A threonine at the end of a helix, beside a stretch of β-strands, marks the binding site on this adhesin from Pseudonocardiaceae. The binder is a nanobody. Nothing here was measured: all structures and binding effects are computed predictions.

Target sequence: MIDIDTTAARAIDELTTATGVGRQGGLRITCPDHSTDRDFELSIQPHPEVDDVVVVRDDVRVFLDPRAARALTGKVLDVRRRHAGRIHFGVYPQA

Starting nanobody: QVQLAESGGGLVQAGGSLRLSCAASGRLPIIIYMGWFRQAPGKERDFVAGIIVVSGSTYYADSVKGRFTITRDNYKNTLYLQMDSLKPEDTAVYYCKGLTVRRGDLEIESVWGQGTLVTVSS

The two are predicted to dock like this:
Amino acid sequence: MIDIDTTAARAIDELTTATGVGRQGGLRITCPDHSTDRDFELSIQPHPEVDDVVVVRDDVRVFLDPRAARALTGKVLDVRRRHAGRIHFGVYPQA
Amino acid sequence: QVQLAESGGGLVQAGGSLRLSCAASGRLPIIIYMGWFRQAPGKERDFVAGIIVVSGSTYYADSVKGRFTITRDNYKNTLYLQMDSLKPEDTAVYYCKGLTVRRGDLEIESVWGQGTLVTVSS
């Protein structure tokens, strides 16, 4: 299960608020079949997809497709950089 | 970078209709969300309608449900807002918003258009 750092939770809250997807919405992280475990795709969605793993922190939701959920087990999601409407997320091993 | 350009604003009588367009142009990155926001004089910028690009799912603010319709032309990268049954309280500058990502990066960028004015007279 991925852990969501406070900085990432804040950034996701801002993104879901700014897009109007509602309080049930969240950041979706997927790992496409044709990509490596390091190639993730991001989206903002009002609901998880049927088979998504849902991780909740501080009323913020992250939706993970099954491949992403496996690849991100034991990782922490956080924000590497923020600047002028850009958010760079990062994933790190848990200590 | 992606650039957004709105058009279609103008003056219309209450009960009338307008169709707004937002053309997305530029090279990489990938657009994952597009939406319409509006800012009335003296107020904050409020959400109107949004579309999730990959799924095509749409959603609306309560104040516009049943009157406004958001659509997107995938081939032209153009977002539309059909506004029917317009009311004076719909008067605002309407902004197009996009969220973009790059493949292989965990980066999301917010992009705004310059806005188009809609005035609804009583």

Residues are numbered sequentially along each chain rather than by an antibody scheme, and every replacement is in the nanobody.

## Tyr33 in CDR1

True or false: p.Tyr33Gln would cost the nanobody some of its binding. True, it is predicted to lose binding. Tyr33 lies against the target's Thr19 and hydrogen-bonds to its backbone, whereas the glutamine variant cannot be placed reliably. Glutamine can form hydrogen bonds too, but probably lacks the ring's reach and broad surface. Tyr33 stays.

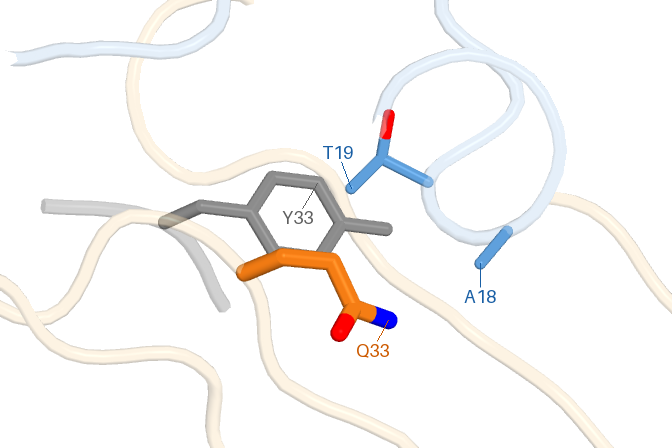
p.Tyr33Gln beside target Ala18 and Thr19, with the old side chain gray, the new one orange and target residues blue. Each close-up shows one of several predicted models, with close polar atoms joined by dashes; the text goes by what most predictions agree on, which may be fewer bonds.

## Leu99 in CDR3

What is the likely effect of p.Leu99Val? A predicted loss in binding. Leu99 rests on Leu15 and Thr19 of the target's helix, and with valine the binding arrangement becomes uncertain. One carbon shorter, valine may fail to reach that surface, so leucine is kept.

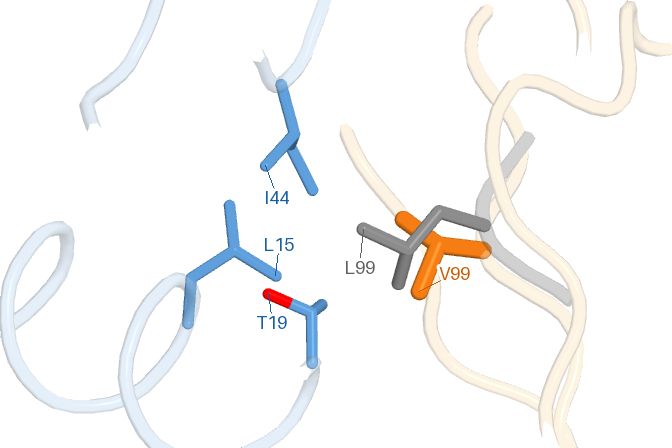
p.Leu99Val with target Leu15, Thr19 and Ile44.

## Gly56 and Val101

True or false: the variant combining p.Gly56Ser and p.Val101Leu binds less tightly than the best design so far. False, it is predicted to bind more tightly. In CDR3, Val101 only grazes the target's Leu42, while the longer leucine settles against both Glu41 and Leu42. Position 56, in CDR2, makes no lasting contact either way, and the nanobody's Ile32 loses its packing on target Ser43. Leucine's reach is a plausible cause, but the two replacements are not separated. Both are carried forward.

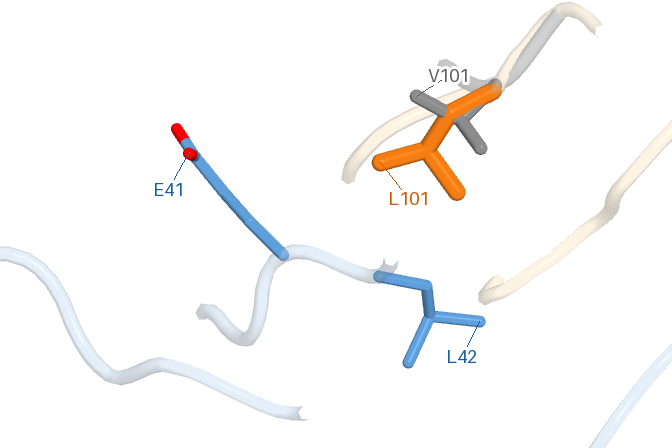
p.Val101Leu with target Glu41 and Leu42.

## Glu109 in CDR3

Does p.Glu109Arg help or hurt? Neither, according to the prediction. Glu109 lies along the target's Arg86, and arginine keeps that packing despite bringing like charges together. The nanobody's Ile108 also gains contact with target Phe89, which may offset any repulsion. Glutamate remains.

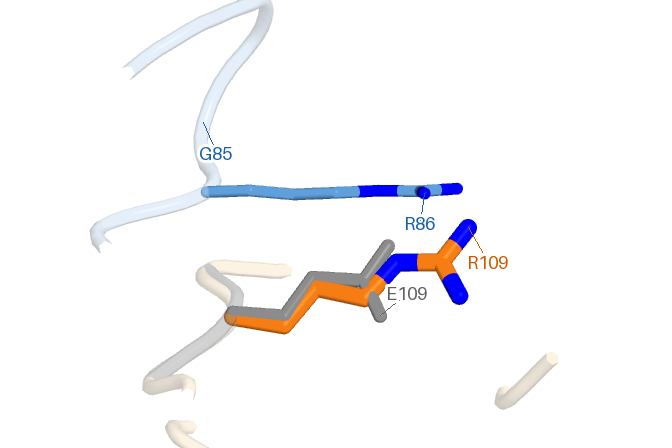
p.Glu109Arg with target Gly85 and Arg86.

## Ile52 and Asp105

What do p.Ile52Leu and p.Asp105Ser together do to affinity? They lower it sharply in the model. Ile52, in CDR2, sits on the target's Gln45 and Pro46, while Asp105, in CDR3, only brushes its Arg80 and Phe89. The variant yields no dependable complex. Ile52's closer contact makes its replacement the likelier cause, but this pair cannot establish that. Neither is adopted.

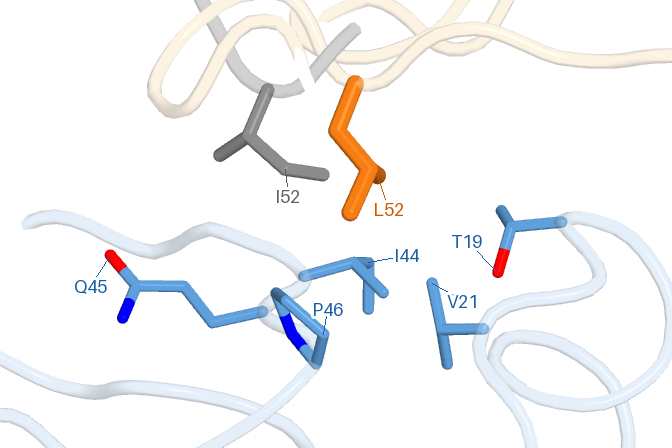
p.Ile52Leu with target Thr19, Val21, Ile44, Gln45 and Pro46.

## Leu28 in CDR1

How would you characterise the outcome of p.Leu28Gly? Predicted binding improves. Neither leucine nor glycine touches the target consistently, so contacts do not explain the gain. Glycine's backbone freedom might let the loop settle more comfortably. Gly28 joins the best design so far.

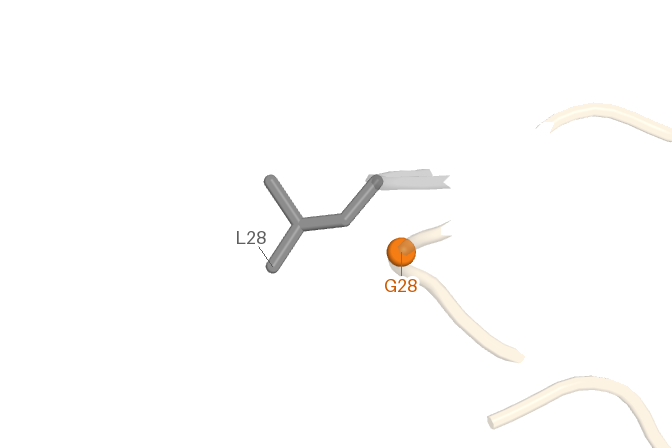
p.Leu28Gly, with no target residue near enough to be drawn.

## Glu109 alongside Gly28

True or false: with Gly28 in place, p.Glu109Arg would cost some binding. False, predicted binding is retained. Here Glu109 forms a salt bridge with the target's Arg86, which arginine exchanges for a like-charge neighbour. Packing on Arg86 persists, and the nanobody's Ile108 again picks up target Phe89. The bridge appears dispensable, though with nothing gained overall, Glu109 stays.

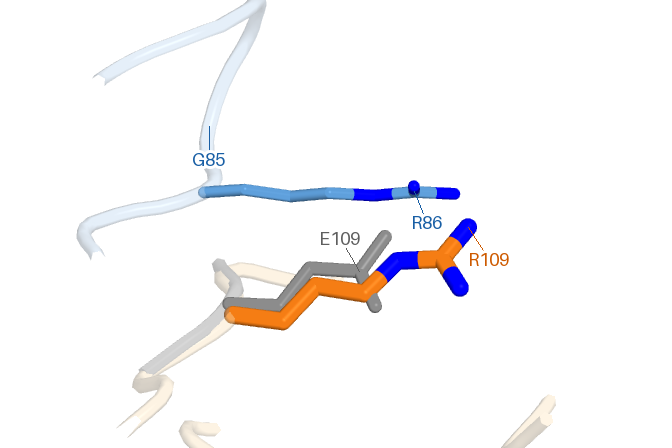
p.Glu109Arg in the Gly28 design, with target Gly85 and Arg86.

## Ile52 on its own

What is the likely effect of p.Ile52Leu alone? A large predicted loss. Isoleucine's packing on target Gln45 and Pro46 gives way to a complex too uncertain to interpret, so this replacement does harm without p.Asp105Ser. The two side chains are isomers, which points to shape: isoleucine branches at the β-carbon, and leucine one atom farther out. Ile52 is retained.

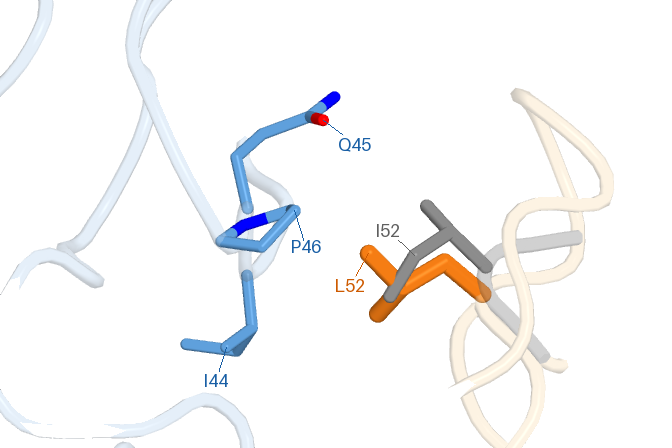
p.Ile52Leu with target Ile44, Gln45 and Pro46.

## Leu101 in CDR3

True or false: the p.Leu101Thr variant binds less tightly than the best design so far. True, its modelled binding is weaker. Leucine packs against the target's Leu42, which the shorter, polar threonine scarcely reaches. New contacts from the nanobody's Leu106 to target Gly90 and Val91 do not make up the difference. Valine also falls short of Leu42, suggesting that length matters here. Leu101 stays.

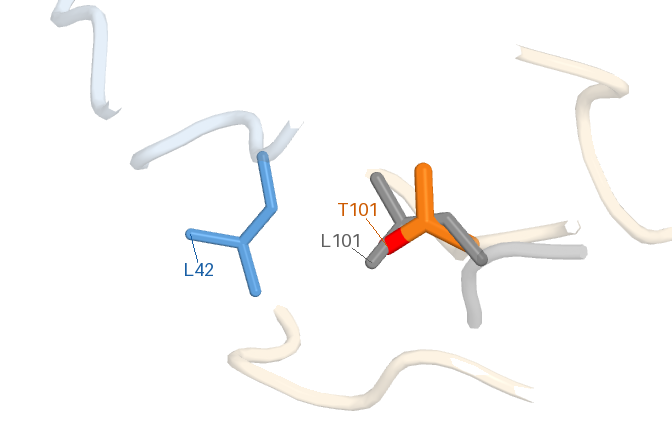
p.Leu101Thr with target Leu42.

## Val54 in CDR2

Does p.Val54Lys help or hurt? It is predicted to help. Valine has no stable contact with the target, but lysine forms a salt bridge with its Glu41. A long, flexible side chain with a positive tip seems well suited to reaching this acidic strand residue. Lys54 is carried forward.

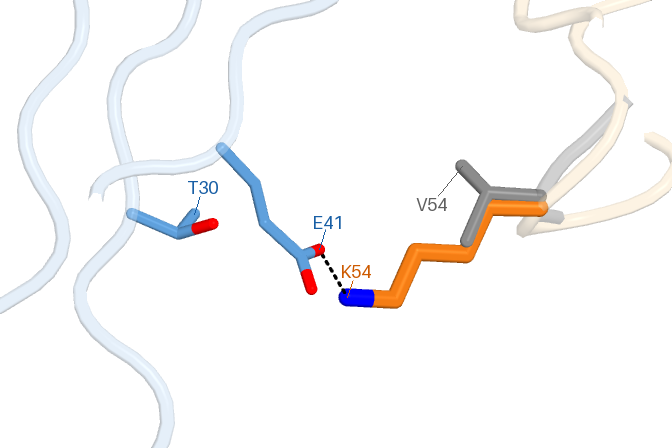
p.Val54Lys with target Thr30 and Glu41.

## Ile108 in CDR3

What does p.Ile108Gln do to affinity? Computed affinity falls steeply. Ile108 nestles against the target's Leu15 and Leu42 while its backbone hydrogen-bonds to that of target Ile87. With glutamine, no convincing placement emerges. A polar amide is probably costly to bury among leucines, and may unsettle the backbone pairing too. Isoleucine stays.

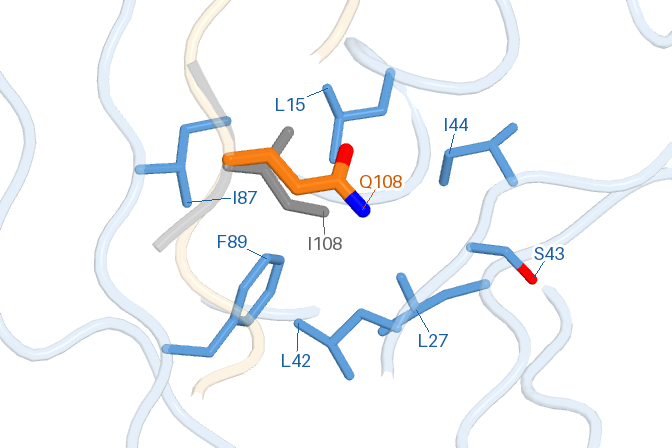
p.Ile108Gln laid onto the earlier design's pose, with target Leu15, Leu27, Leu42, Ser43, Ile44, Ile87 and Phe89.

## Ile32 in CDR1

How would you characterise the outcome of p.Ile32Met? Predicted binding is severely impaired. Ile32 only skims the target's Leu42 and Ser43, and methionine actually packs on Ser43, so the contacts do not account for the loss. Isoleucine may help hold the loop in shape, and it is kept.

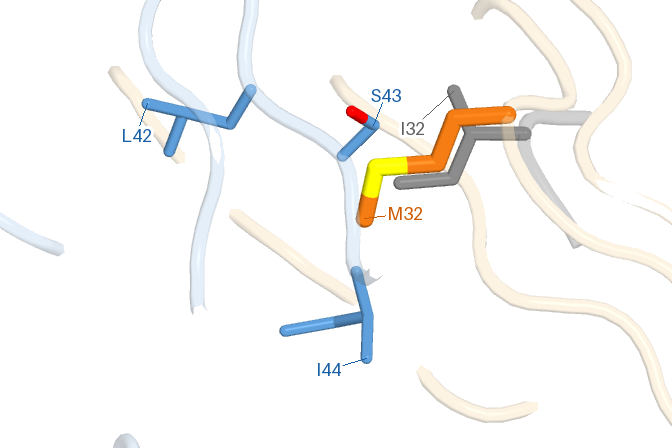
p.Ile32Met with target Leu42, Ser43 and Ile44.

## Tyr59 in CDR2

True or false: p.Tyr59Ser would cost some binding. True, and the predicted loss is large. Tyr59 hydrogen-bonds to the backbone of target Thr19 and covers the loop residues Gly20 and Val21. Serine offers only a hydrogen bond to the Gly20 backbone. The nanobody's Ile52 also trades target Gln45 and Pro46 for Val21, and Lys54 loses its bridge to target Glu41. The ring seems to hold CDR2 in position, and Tyr59 stays.

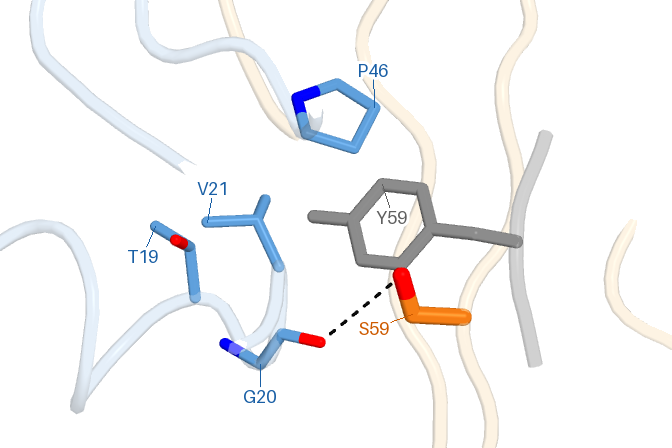
p.Tyr59Ser with target Thr19, Gly20, Val21 and Pro46.

## Leu106 in CDR3

What is the likely effect of p.Leu106Trp? A predicted gain in binding. Leucine contacts the target's Phe40, Leu42 and Phe89. Tryptophan keeps these, along with the backbone hydrogen bond to Phe89, and extends to Ile29, Leu77 and Val91. Its broad indole ring apparently fills a hydrophobic pocket that leucine only partly occupies. Trp106 is adopted.

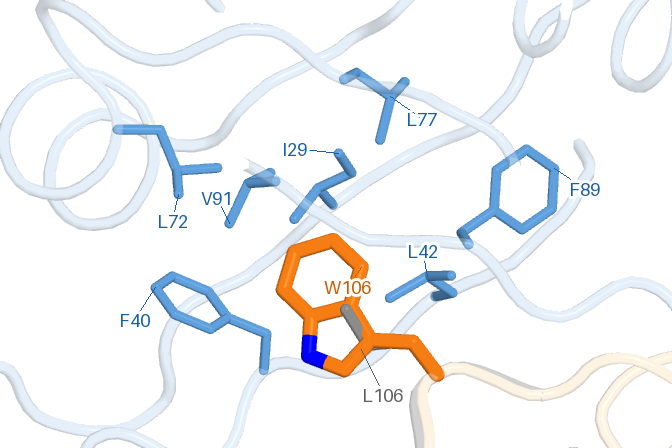
p.Leu106Trp with target Ile29, Phe40, Leu42, Leu72, Leu77, Phe89 and Val91.

## Ile52 alongside Trp106

True or false: the p.Ile52Thr variant binds less tightly than the best design so far. False, predicted binding is roughly equal. Threonine stays on the target's Gln45 but lets go of Pro46. It shares isoleucine's β-branch, which leucine lacks, so shape may matter more here than hydrophobicity. Ile52 remains.

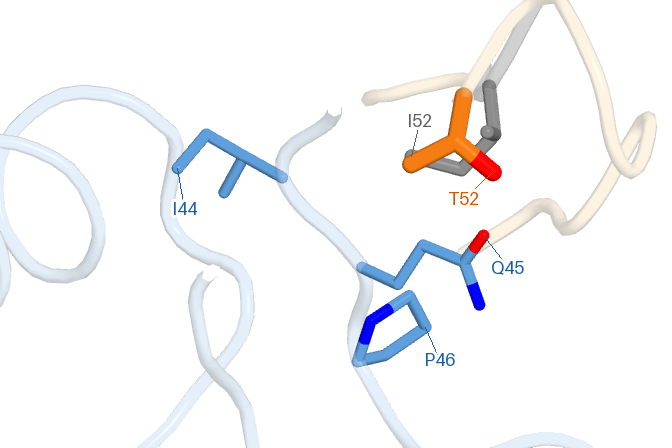
p.Ile52Thr with target Ile44, Gln45 and Pro46.

## Ile52 and Leu99

Do p.Ile52Tyr and p.Leu99Phe together help or hurt? They hurt badly in the prediction. Tyr52 keeps target Gln45 and Pro46, adds Thr19, Val21 and Ile44, and hydrogen-bonds to Thr19. Phe99 adds Ala18 to leucine's contacts with target Leu15, Thr19 and Ile44.

However, the nanobody's Phe37 loses its packing on Thr19, while its Tyr59 and Lys97 lose hydrogen bonds to the backbones of Thr19 and Ala18, respectively. The larger rings may crowd these residues away from the helix, though neither replacement can be blamed alone. Both are discarded.

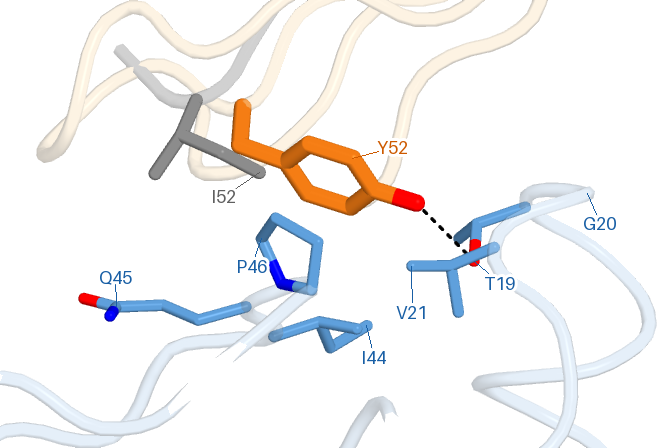
p.Ile52Tyr with target Thr19, Gly20, Val21, Ile44, Gln45 and Pro46.

## The resulting design

The best design overall carries p.Leu28Gly, p.Val54Lys, p.Gly56Ser, p.Val101Leu and p.Leu106Trp. It is predicted to bind far better than the starting nanobody, with a confidently modelled interface.

Its sequence: QVQLAESGGGLVQAGGSLRLSCAASGRGPIIIYMGWFRQAPGKERDFVAGIIVKSSSTYYADSVKGRFTITRDNYKNTLYLQMDSLKPEDTAVYYCKGLTLRRGDWEIESVWGQGTLVTVSS

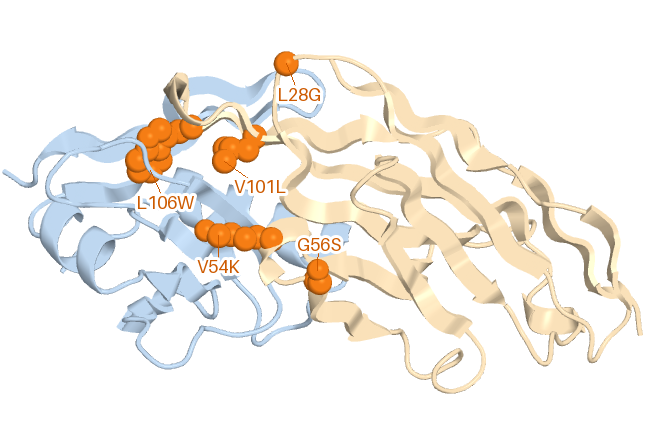
The whole final complex, with the target pale blue, the nanobody pale orange and side chains that differ from the start as orange spheres.

## What this target wants

At the target's helix end, around Ala18 and Thr19, the predictions favor tyrosines at nanobody positions 33 and 59, which combine packing with hydrogen bonds to the target backbone. Leu99 packs alongside, supported by Lys97 and the framework's Phe37 and Phe47.

Along the target's strands, they favor hydrophobic CDR3 side chains with enough reach: leucine at 101, tryptophan at 106 and isoleucine at 108. Backbone hydrogen bonds from positions 106, 108 and 110 fasten this loop to the target. Positive charge suits the target's Glu41, supplied by Lys54 and Arg103, whereas position 109 accepts either charge. Position 52 appears to need a compact β-branched residue, and glycine is preferred over leucine at 28 for reasons the contacts leave open.

The predictions argue against removing either tyrosine ring, shortening Leu99 or Leu101, placing a polar amide at 108, using leucine at 52 or methionine at 32, and putting aromatic rings at 52 and 99 together.